# Antibody design against an exo-beta-D-glucosaminidase Ig-fold domain

A lone histidine, on a face of beta strands rich in glutamate and isoleucine, marks this site on an exo-beta-D-glucosaminidase Ig-fold domain-containing protein from Bacteroidales. The binder is an antibody Fv. All structures and outcomes here are computed predictions, not laboratory measurements.

Target: MPKAEVEFEYSISNDSEGAEFEVIVHNPTDKIAFFMEFILSDKVSGEPVLPVFWNDNYISLLPGETRILKGTAKDNRAEQMEILMQGYNLDN

Starting design: VH: EVQLQESGPSLVKPSQTLSLTCSVTGDSSTKDFYSWIRKFPGNKLEYMGYITYNGIQEYHPSLKSRISITRDTSKNQHYLQLSSVTTEDTATYYCANFAMTYWGEGTLVTVSA VL: DIVLTQSPATLSVTPGDSVSLSCRASQSVIGLLHWYQQKSHESPRLLIKYESERISGIPSRFSGSGSGTDFTLSINSVETEDFGMYFCQQLYMFPFTFGGGTKLEIK

Here is the predicted structure of the unmutated complex.
């Protein structure tokens, strides 16, 4: 399976009710990027933050395609969170 | 809180290379794409291309043979080079962040003999 | 390339009027459409991201809506500070093209 170097950026914001986050992901390559999973992770422990809801996940991107994903979590400690990406044929 | 500032010559002769610098201050950890956009006389905007923090570039197909976008992460700067310019490259050049929420002030580059 | 067609090219209004600016895409951009304002001698300012999400600090009189390929920027009760150019941009497929703009001017 050819490897794709996909790029993403994210933002996380919070209030007393929880955290909200969005990911913009873009495939600049000439290859399809398959089955990308985005994971909200605790920076310190390295463990997934739960409970979490994503409006979409496990997406694939055509060459040149951009997608946005959004999610929420009950944990509102945005400064301690990061978003990680993994996928079937990623080179990153 | 992020600030971007373009710098470089305001006048370039035809056939020369246009070279601009975008300096970024106050950057947050979520903003590593840096784009170059230009506005022609007559209010037409063109997205020229971008570079990521990993050094991956994409260029508008019409510019691909003449454009180079590079970066120096230690200086928090990125650079635009556009070779073999003509008077049709006269425009205001902007740099912008990934989210398109911050734009530089823009710099007018005139291509004239 | 995805072509964005903005209409009208010029819109002359009196402060207090409510207006709608149109942006039509040559194919679906799945809501990945931004709206910008550019006043004279200023850089573009992002007003609305992703079709309808107003940027923090943008007055609530600005709103965005759309479906498929047809997008609208609405300004409820135009203020004198709102006159200038408005551009749409799609971020779905590279190159990330802009519309030709709508000039909002005082009548």

H: and L: mark the binder's heavy and light chains, and target residues have no prefix. Numbering is sequential along each chain. Each round mutates the working design, the best so far.

## Round 1

The mutation is H:Y50->W. Predicted affinity improves.

This CDR-H2 tyrosine lies against H26 and hydrogen-bonds to it. Tryptophan keeps the contact without the bond, and H:T52 reaches P28, while the salt bridges from L:K49 to E22 and L:E53 to K70 disappear. The broader ring may cover the histidine better in this pose. The variant becomes the working design.

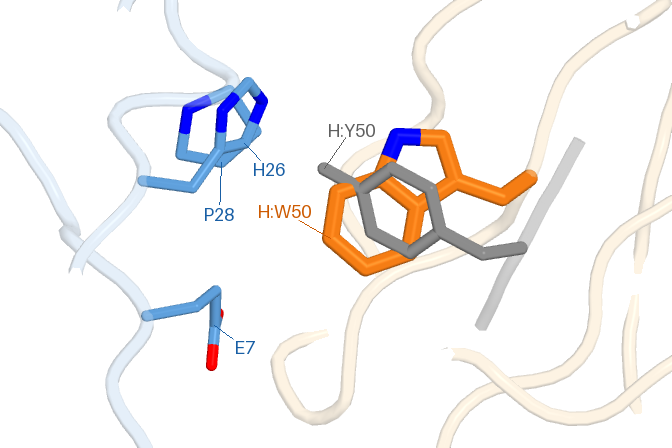
H:Y50->W near E7, H26 and P28, with the old side chain gray, the new one orange and target residues blue. Throughout, dashed lines are the polar contacts of just the one model drawn; the discussion ignores those that don't recur across predictions.

## Round 2

The H:E58->M variant is predicted to associate far less readily than the working design.

In CDR-H2, the glutamate hydrogen-bonds to H26 and touches P28. Methionine has similar reach but no carboxylate, and the variant cannot be placed reliably. With H:W50 also making no bond to H26, this polar link probably matters.

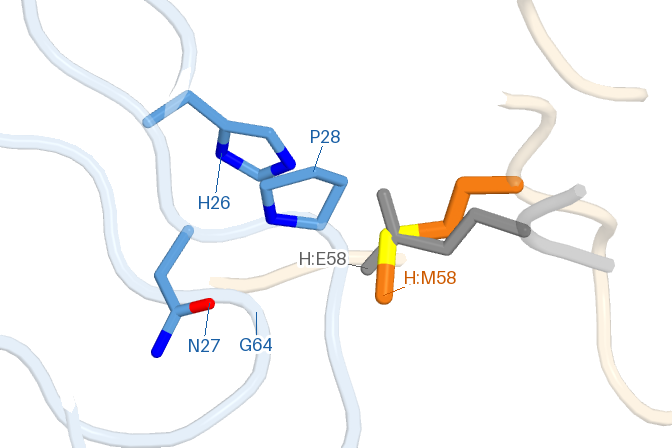
H:E58->M near H26, P28 and G64.

## Round 3

The binder receives L:L91->E/L:Y92->L. Predicted binding is severely impaired.

Both CDR-L3 residues bond to T66 through their backbones, and the tyrosine also rests on E65 and hydrogen-bonds to it. No dependable pose emerges. Added acid near an acidic surface, or the missing tyrosine, could be responsible.

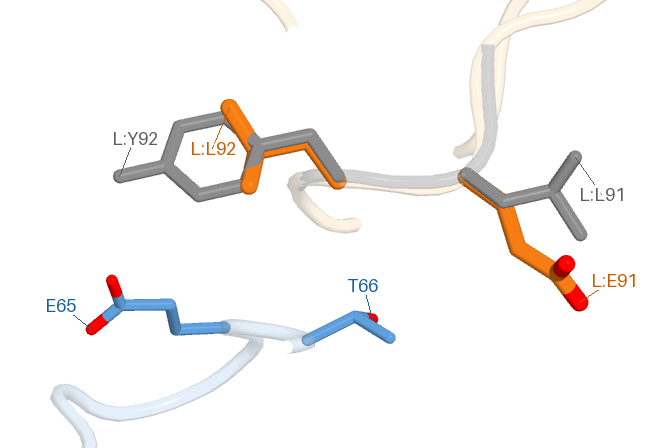
L:L91->E/L:Y92->L overlaid on the earlier pose, beside E65 and T66.

## Round 4

With H:F33->Y/L:F96->T, predicted affinity falls steeply.

H:F33 in CDR-H1 leans on E7, and L:F96 in CDR-L3 on H26. One gains a hydroxyl and the other loses its ring. The resulting complex is too uncertain to tell which matters.

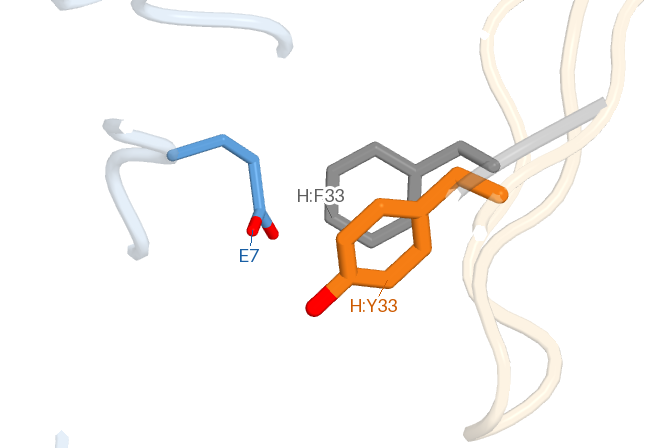
H:F33->Y overlaid on the earlier pose, beside E7.

## Round 5

The H:T52->R/L:L32->E/L:F96->G variant is expected to associate much less readily.

H:T52 fits against E7 and P28, L:L32 in CDR-L1 against T66 and I68, and L:F96 against H26. No credible pose remains. Arginine may crowd the threonine's space, and glutamate is a poor partner for isoleucine, but neither is tested alone.

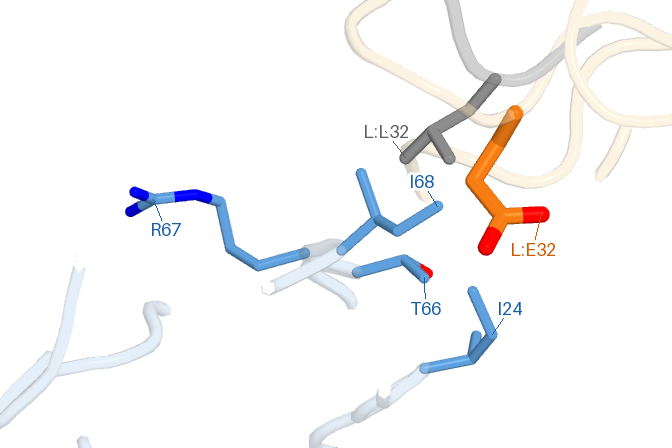
L:L32->E overlaid on the earlier pose, near T66, R67 and I68.

## Round 6

The binder changes by H:K31->V/L:L32->S/L:Y92->I, and a large loss of predicted binding follows.

H:K31 in CDR-H1 has no stable contact to lose. Serine offers I68 less surface, and isoleucine cannot make the tyrosine's side-chain bond to E65. These are plausible causes, though the pose is unresolved.

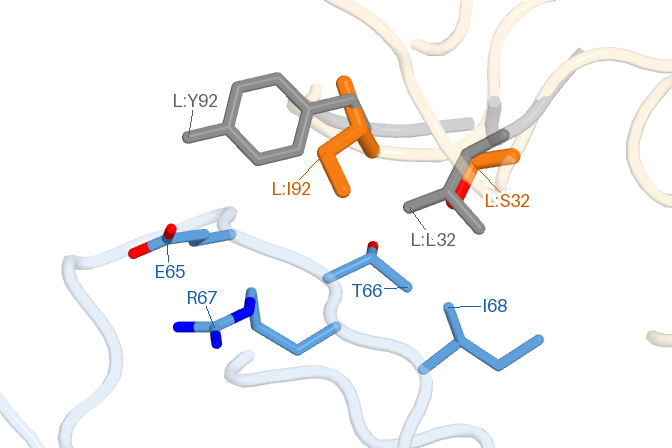
L:L32->S/L:Y92->I overlaid on the earlier pose, near E65, T66, R67 and I68.

## Round 7

Next comes H:D32->L. Predicted affinity stays about level.

This CDR-H1 aspartate, close to the like-charged E9 in the starting design, now makes no consistent contact. Leucine only grazes E9. H:W50 reaches E7, H:F98 reaches H26, and the salt bridge from L:K49 to E22 returns, without net benefit. The mutation is not kept.

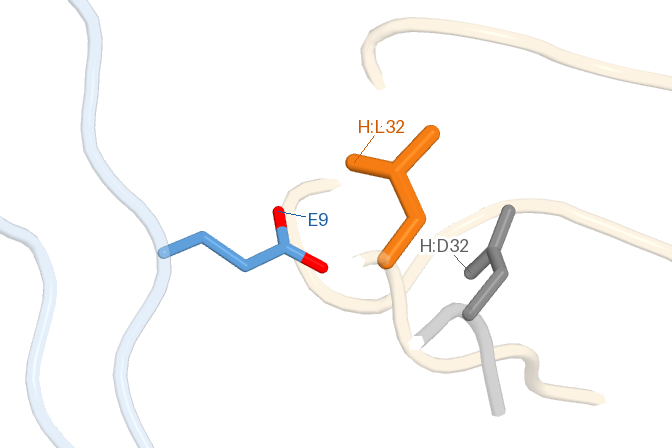
H:D32->L beside E9.

## Round 8

The H:I56->L/L:E53->H/L:F94->N variant is predicted to associate less readily.

H:L56 in CDR-H2 keeps E5 and adds P28, which H:T52 loses. L:H53 in CDR-L2 removes a like charge near E22 but only brushes it, and L:I30 gains R67. In CDR-L3, L:N94 retains the backbone bond to G64 without the phenylalanine's packing there, a loss that may outweigh the gains.

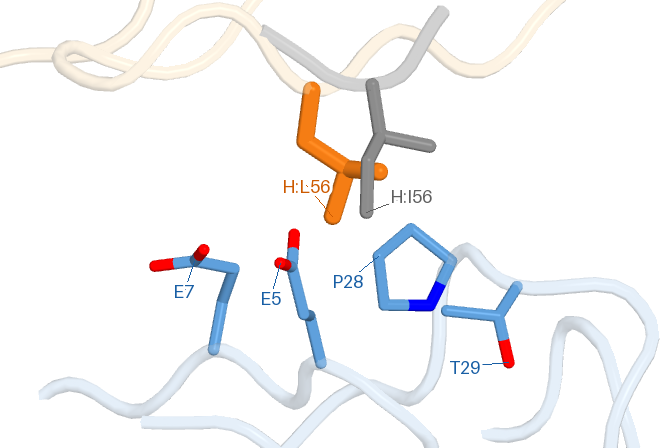
H:I56->L near E5, E7 and P28.

## Round 9

The binder takes L:Y50->L/L:Y92->S, which weakens predicted binding.

Leucine in CDR-L2 still meets I24, as the tyrosine does. L:S92 keeps the backbone-to-backbone bond with T66 but loses the other bond there and all contact with E65. Serine is probably too short, although the leucine may share the blame.

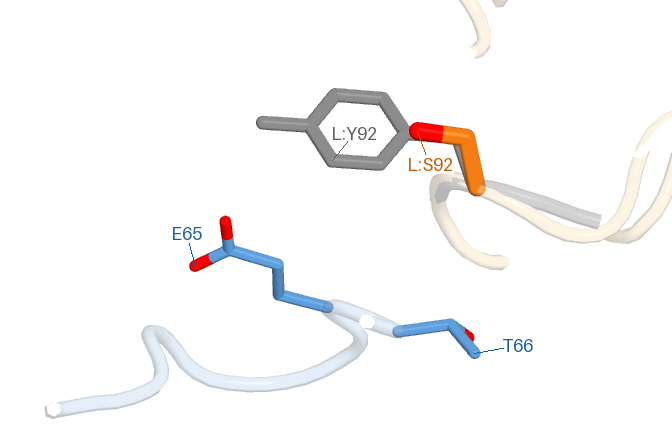
L:Y92->S beside E65 and T66.

## Round 10

With L:L91->T/L:Y92->R/L:F96->L, predicted affinity drops sharply.

These mutations alter the CDR-L3 residues facing T66, E65 and H26. Arginine could in principle pair with E65, but no trustworthy pose forms. Reshaping so much of the loop may disturb its backbone bonding.

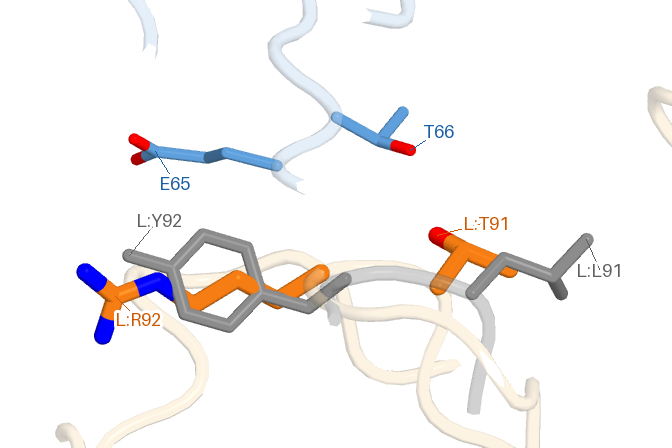
L:L91->T/L:Y92->R beside E65 and T66.

## Round 11

The H:K31->Y/L:L91->S variant is modelled as associating far less readily.

H:K31 has no lasting contact, and L:L91 bonds to T66 through backbone atoms that serine also has. The placement becomes unreliable, which these contacts do not explain. The leucine may support the loop's shape.

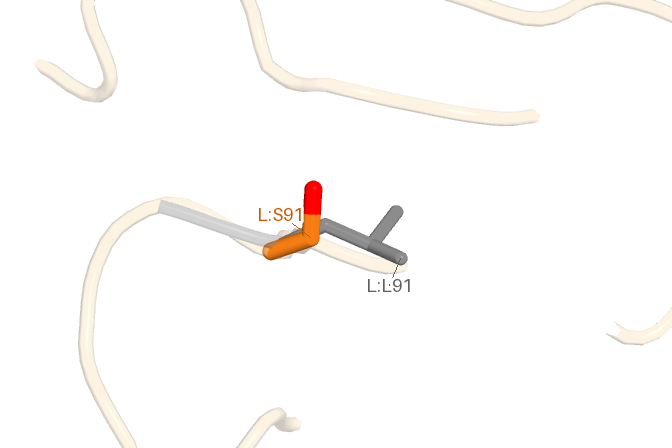
L:L91->S overlaid on the earlier pose, with no target residue near enough to draw.

## Round 12

The binder is changed by H:D32->L/H:W50->Y/H:I56->V. Predicted binding strengthens.

H:L32 now sits against E9, the restored tyrosine stays on H26, and the smaller H:V56 contacts E7 instead of E5. H:T52 loses P28, but CDR-H1 engages further: H:S29 hydrogen-bonds to the I12 backbone and H:T30 meets S11.

On earlier backgrounds, the leucine alone is neutral and tyrosine trails tryptophan. The gain may therefore come from valine, or from the combination reseating the heavy chain. All three mutations enter the working design.

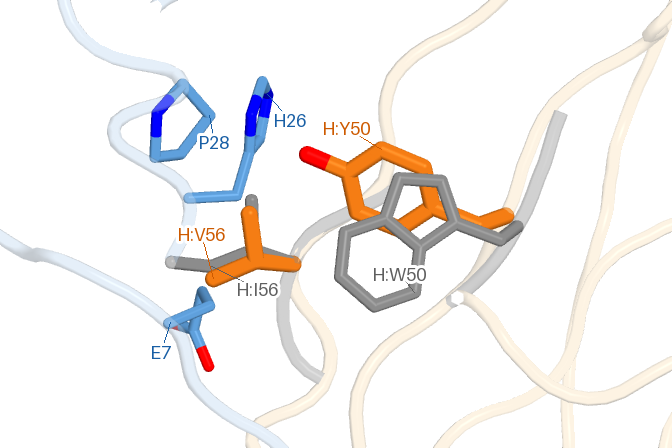
H:W50->Y/H:I56->V near E7, H26 and P28, with the old binder overlaid on the new pose.

## Round 13

The mutations are H:S29->E/H:F98->L. Predicted affinity is essentially unchanged.

H:E29 trades the I12 bonds and contact with A78 and E79 for a salt bridge to K43. In CDR-H3, H:L98 keeps I24 and the backbone bond to E9 but loses packing with E9 and H26. Backbone links to Y10 and F8 vanish, while H:F33 gains H26 and L:Y50 bonds to E22. These exchanges seem to cancel, and the working design stands.

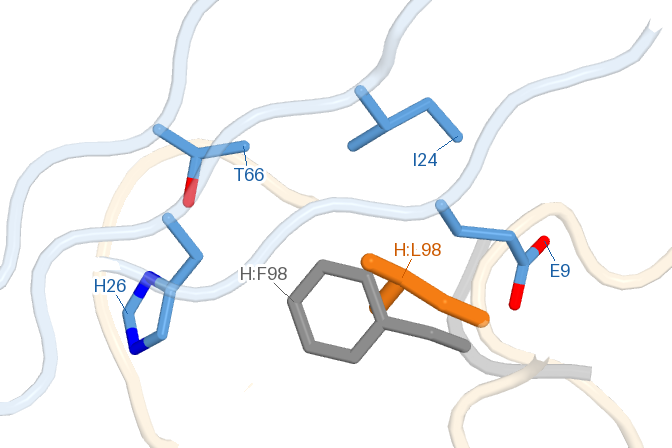
H:F98->L near E9, I24 and H26.

## Round 14

The L:L32->H/L:F96->S variant is predicted to associate more readily.

L:H32 keeps I68 and exchanges T66 for R67, while L:S96 gives up H26. L:Y50 now hydrogen-bonds to E22 and lies along E22 and K70, though L:L91 and L:Y92 each lose a backbone bond to T66.

The light chain may settle differently, with the flat histidine ring covering I68. Neither mutation can be credited alone, but the L:F96 ring is evidently dispensable here. Both are carried forward.

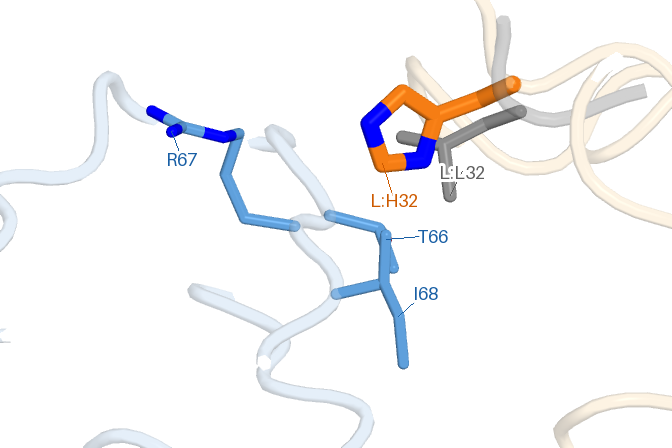
L:L32->H near T66, R67 and I68.

## Round 15

The binder receives H:F33->L/H:E58->M/H:A99->R. Predicted binding suffers heavily.

H:L33 keeps E7 and its backbone bond to E9 but no longer covers F8 or E9. H:M58 retains P28 without bonding to H26. In CDR-H3, H:R99 stays on I24 and swaps the alanine's backbone bond to E9 for a hydrogen bond to S11 and a salt bridge to E22.

CDR-H1 also loses its bonds to I12 and K43. The new salt bridge does not compensate, and round 2 makes the methionine a likely contributor.

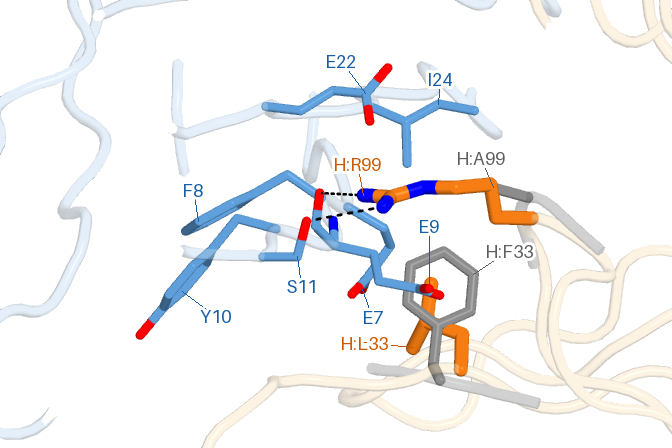
H:F33->L/H:A99->R near E7, F8, E9, S11, E22 and I24.

## Round 16

With H:S29->K/H:F33->T/L:I30->F, predicted affinity is much lower.

H:K29 keeps the backbone-to-backbone bond with I12, loses the serine's other I12 contacts, and reaches N14 and E79. H:T33 holds only its backbone bond to E9, giving up packing along E7, F8 and E9. L:F30 loses the isoleucine's faint contact with E65 and R67.

L:Y92 regains a bond to T66, but H:L32, H:Y53 and H:N54 lose contacts with E9, F8 and E7. Removing the H:F33 ring may loosen this whole stretch.

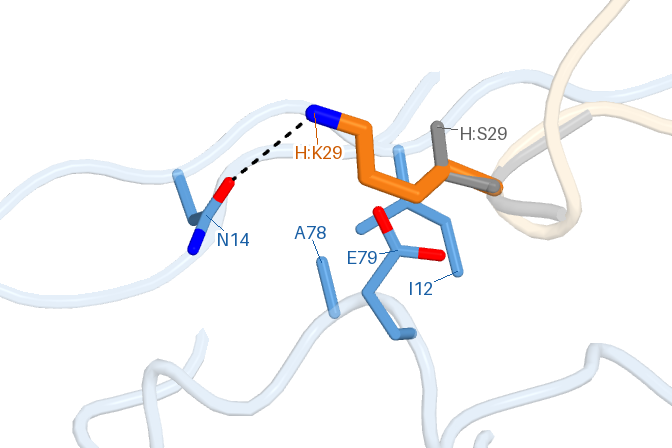
H:S29->K near I12, N14, A78 and E79.

## The final design

The best design is that of round 14, carrying H:D32->L/H:I56->V/L:L32->H/L:F96->S relative to the start. It is predicted to bind far better, with a confidently modelled interface.

Final design: VH: EVQLQESGPSLVKPSQTLSLTCSVTGDSSTKLFYSWIRKFPGNKLEYMGYITYNGVQEYHPSLKSRISITRDTSKNQHYLQLSSVTTEDTATYYCANFAMTYWGEGTLVTVSA VL: DIVLTQSPATLSVTPGDSVSLSCRASQSVIGHLHWYQQKSHESPRLLIKYESERISGIPSRFSGSGSGTDFTLSINSVETEDFGMYFCQQLYMFPSTFGGGTKLEIK

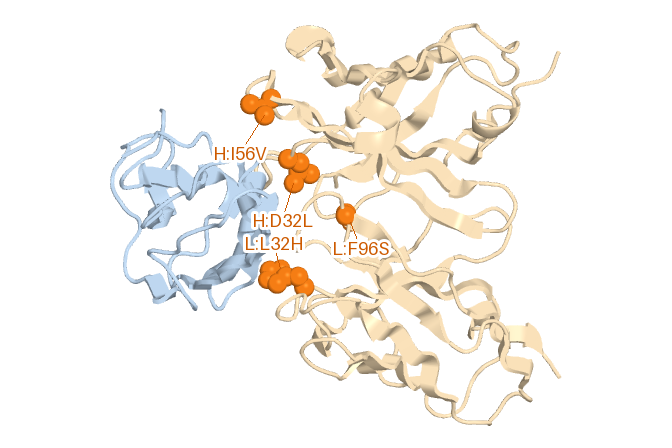
The final complex, with the target pale blue, the binder pale orange and side chains that differ from the start as orange spheres.

## What this target wants

The predictions favor a heavy chain running along the strand from E7 to I12, with backbone bonds from CDR-H1 and CDR-H3. Phenylalanine at H:33 covers this strand, flanked by uncharged H:L32 and compact H:V56, while polar H:T52, H:N54 and H:N97 bond to its glutamates. At H26, they favor an aromatic at H:50 and the hydrogen-bonding glutamate at H:58.

On the light chain, they favor L:L91, L:Y92 and L:F94 against G64 to T66, and L:Y50 across E22, I68 and K70, beside the salt bridges of L:K49 and L:E53. Histidine at L:32 works together with serine at L:96.

The predictions argue against methionine at H:58 and against replacing H:F33, L:L91 or L:Y92, although those three are only changed alongside other mutations. Adding lysine or arginine simply because the surface is acidic brings no predicted gain in the combinations tried.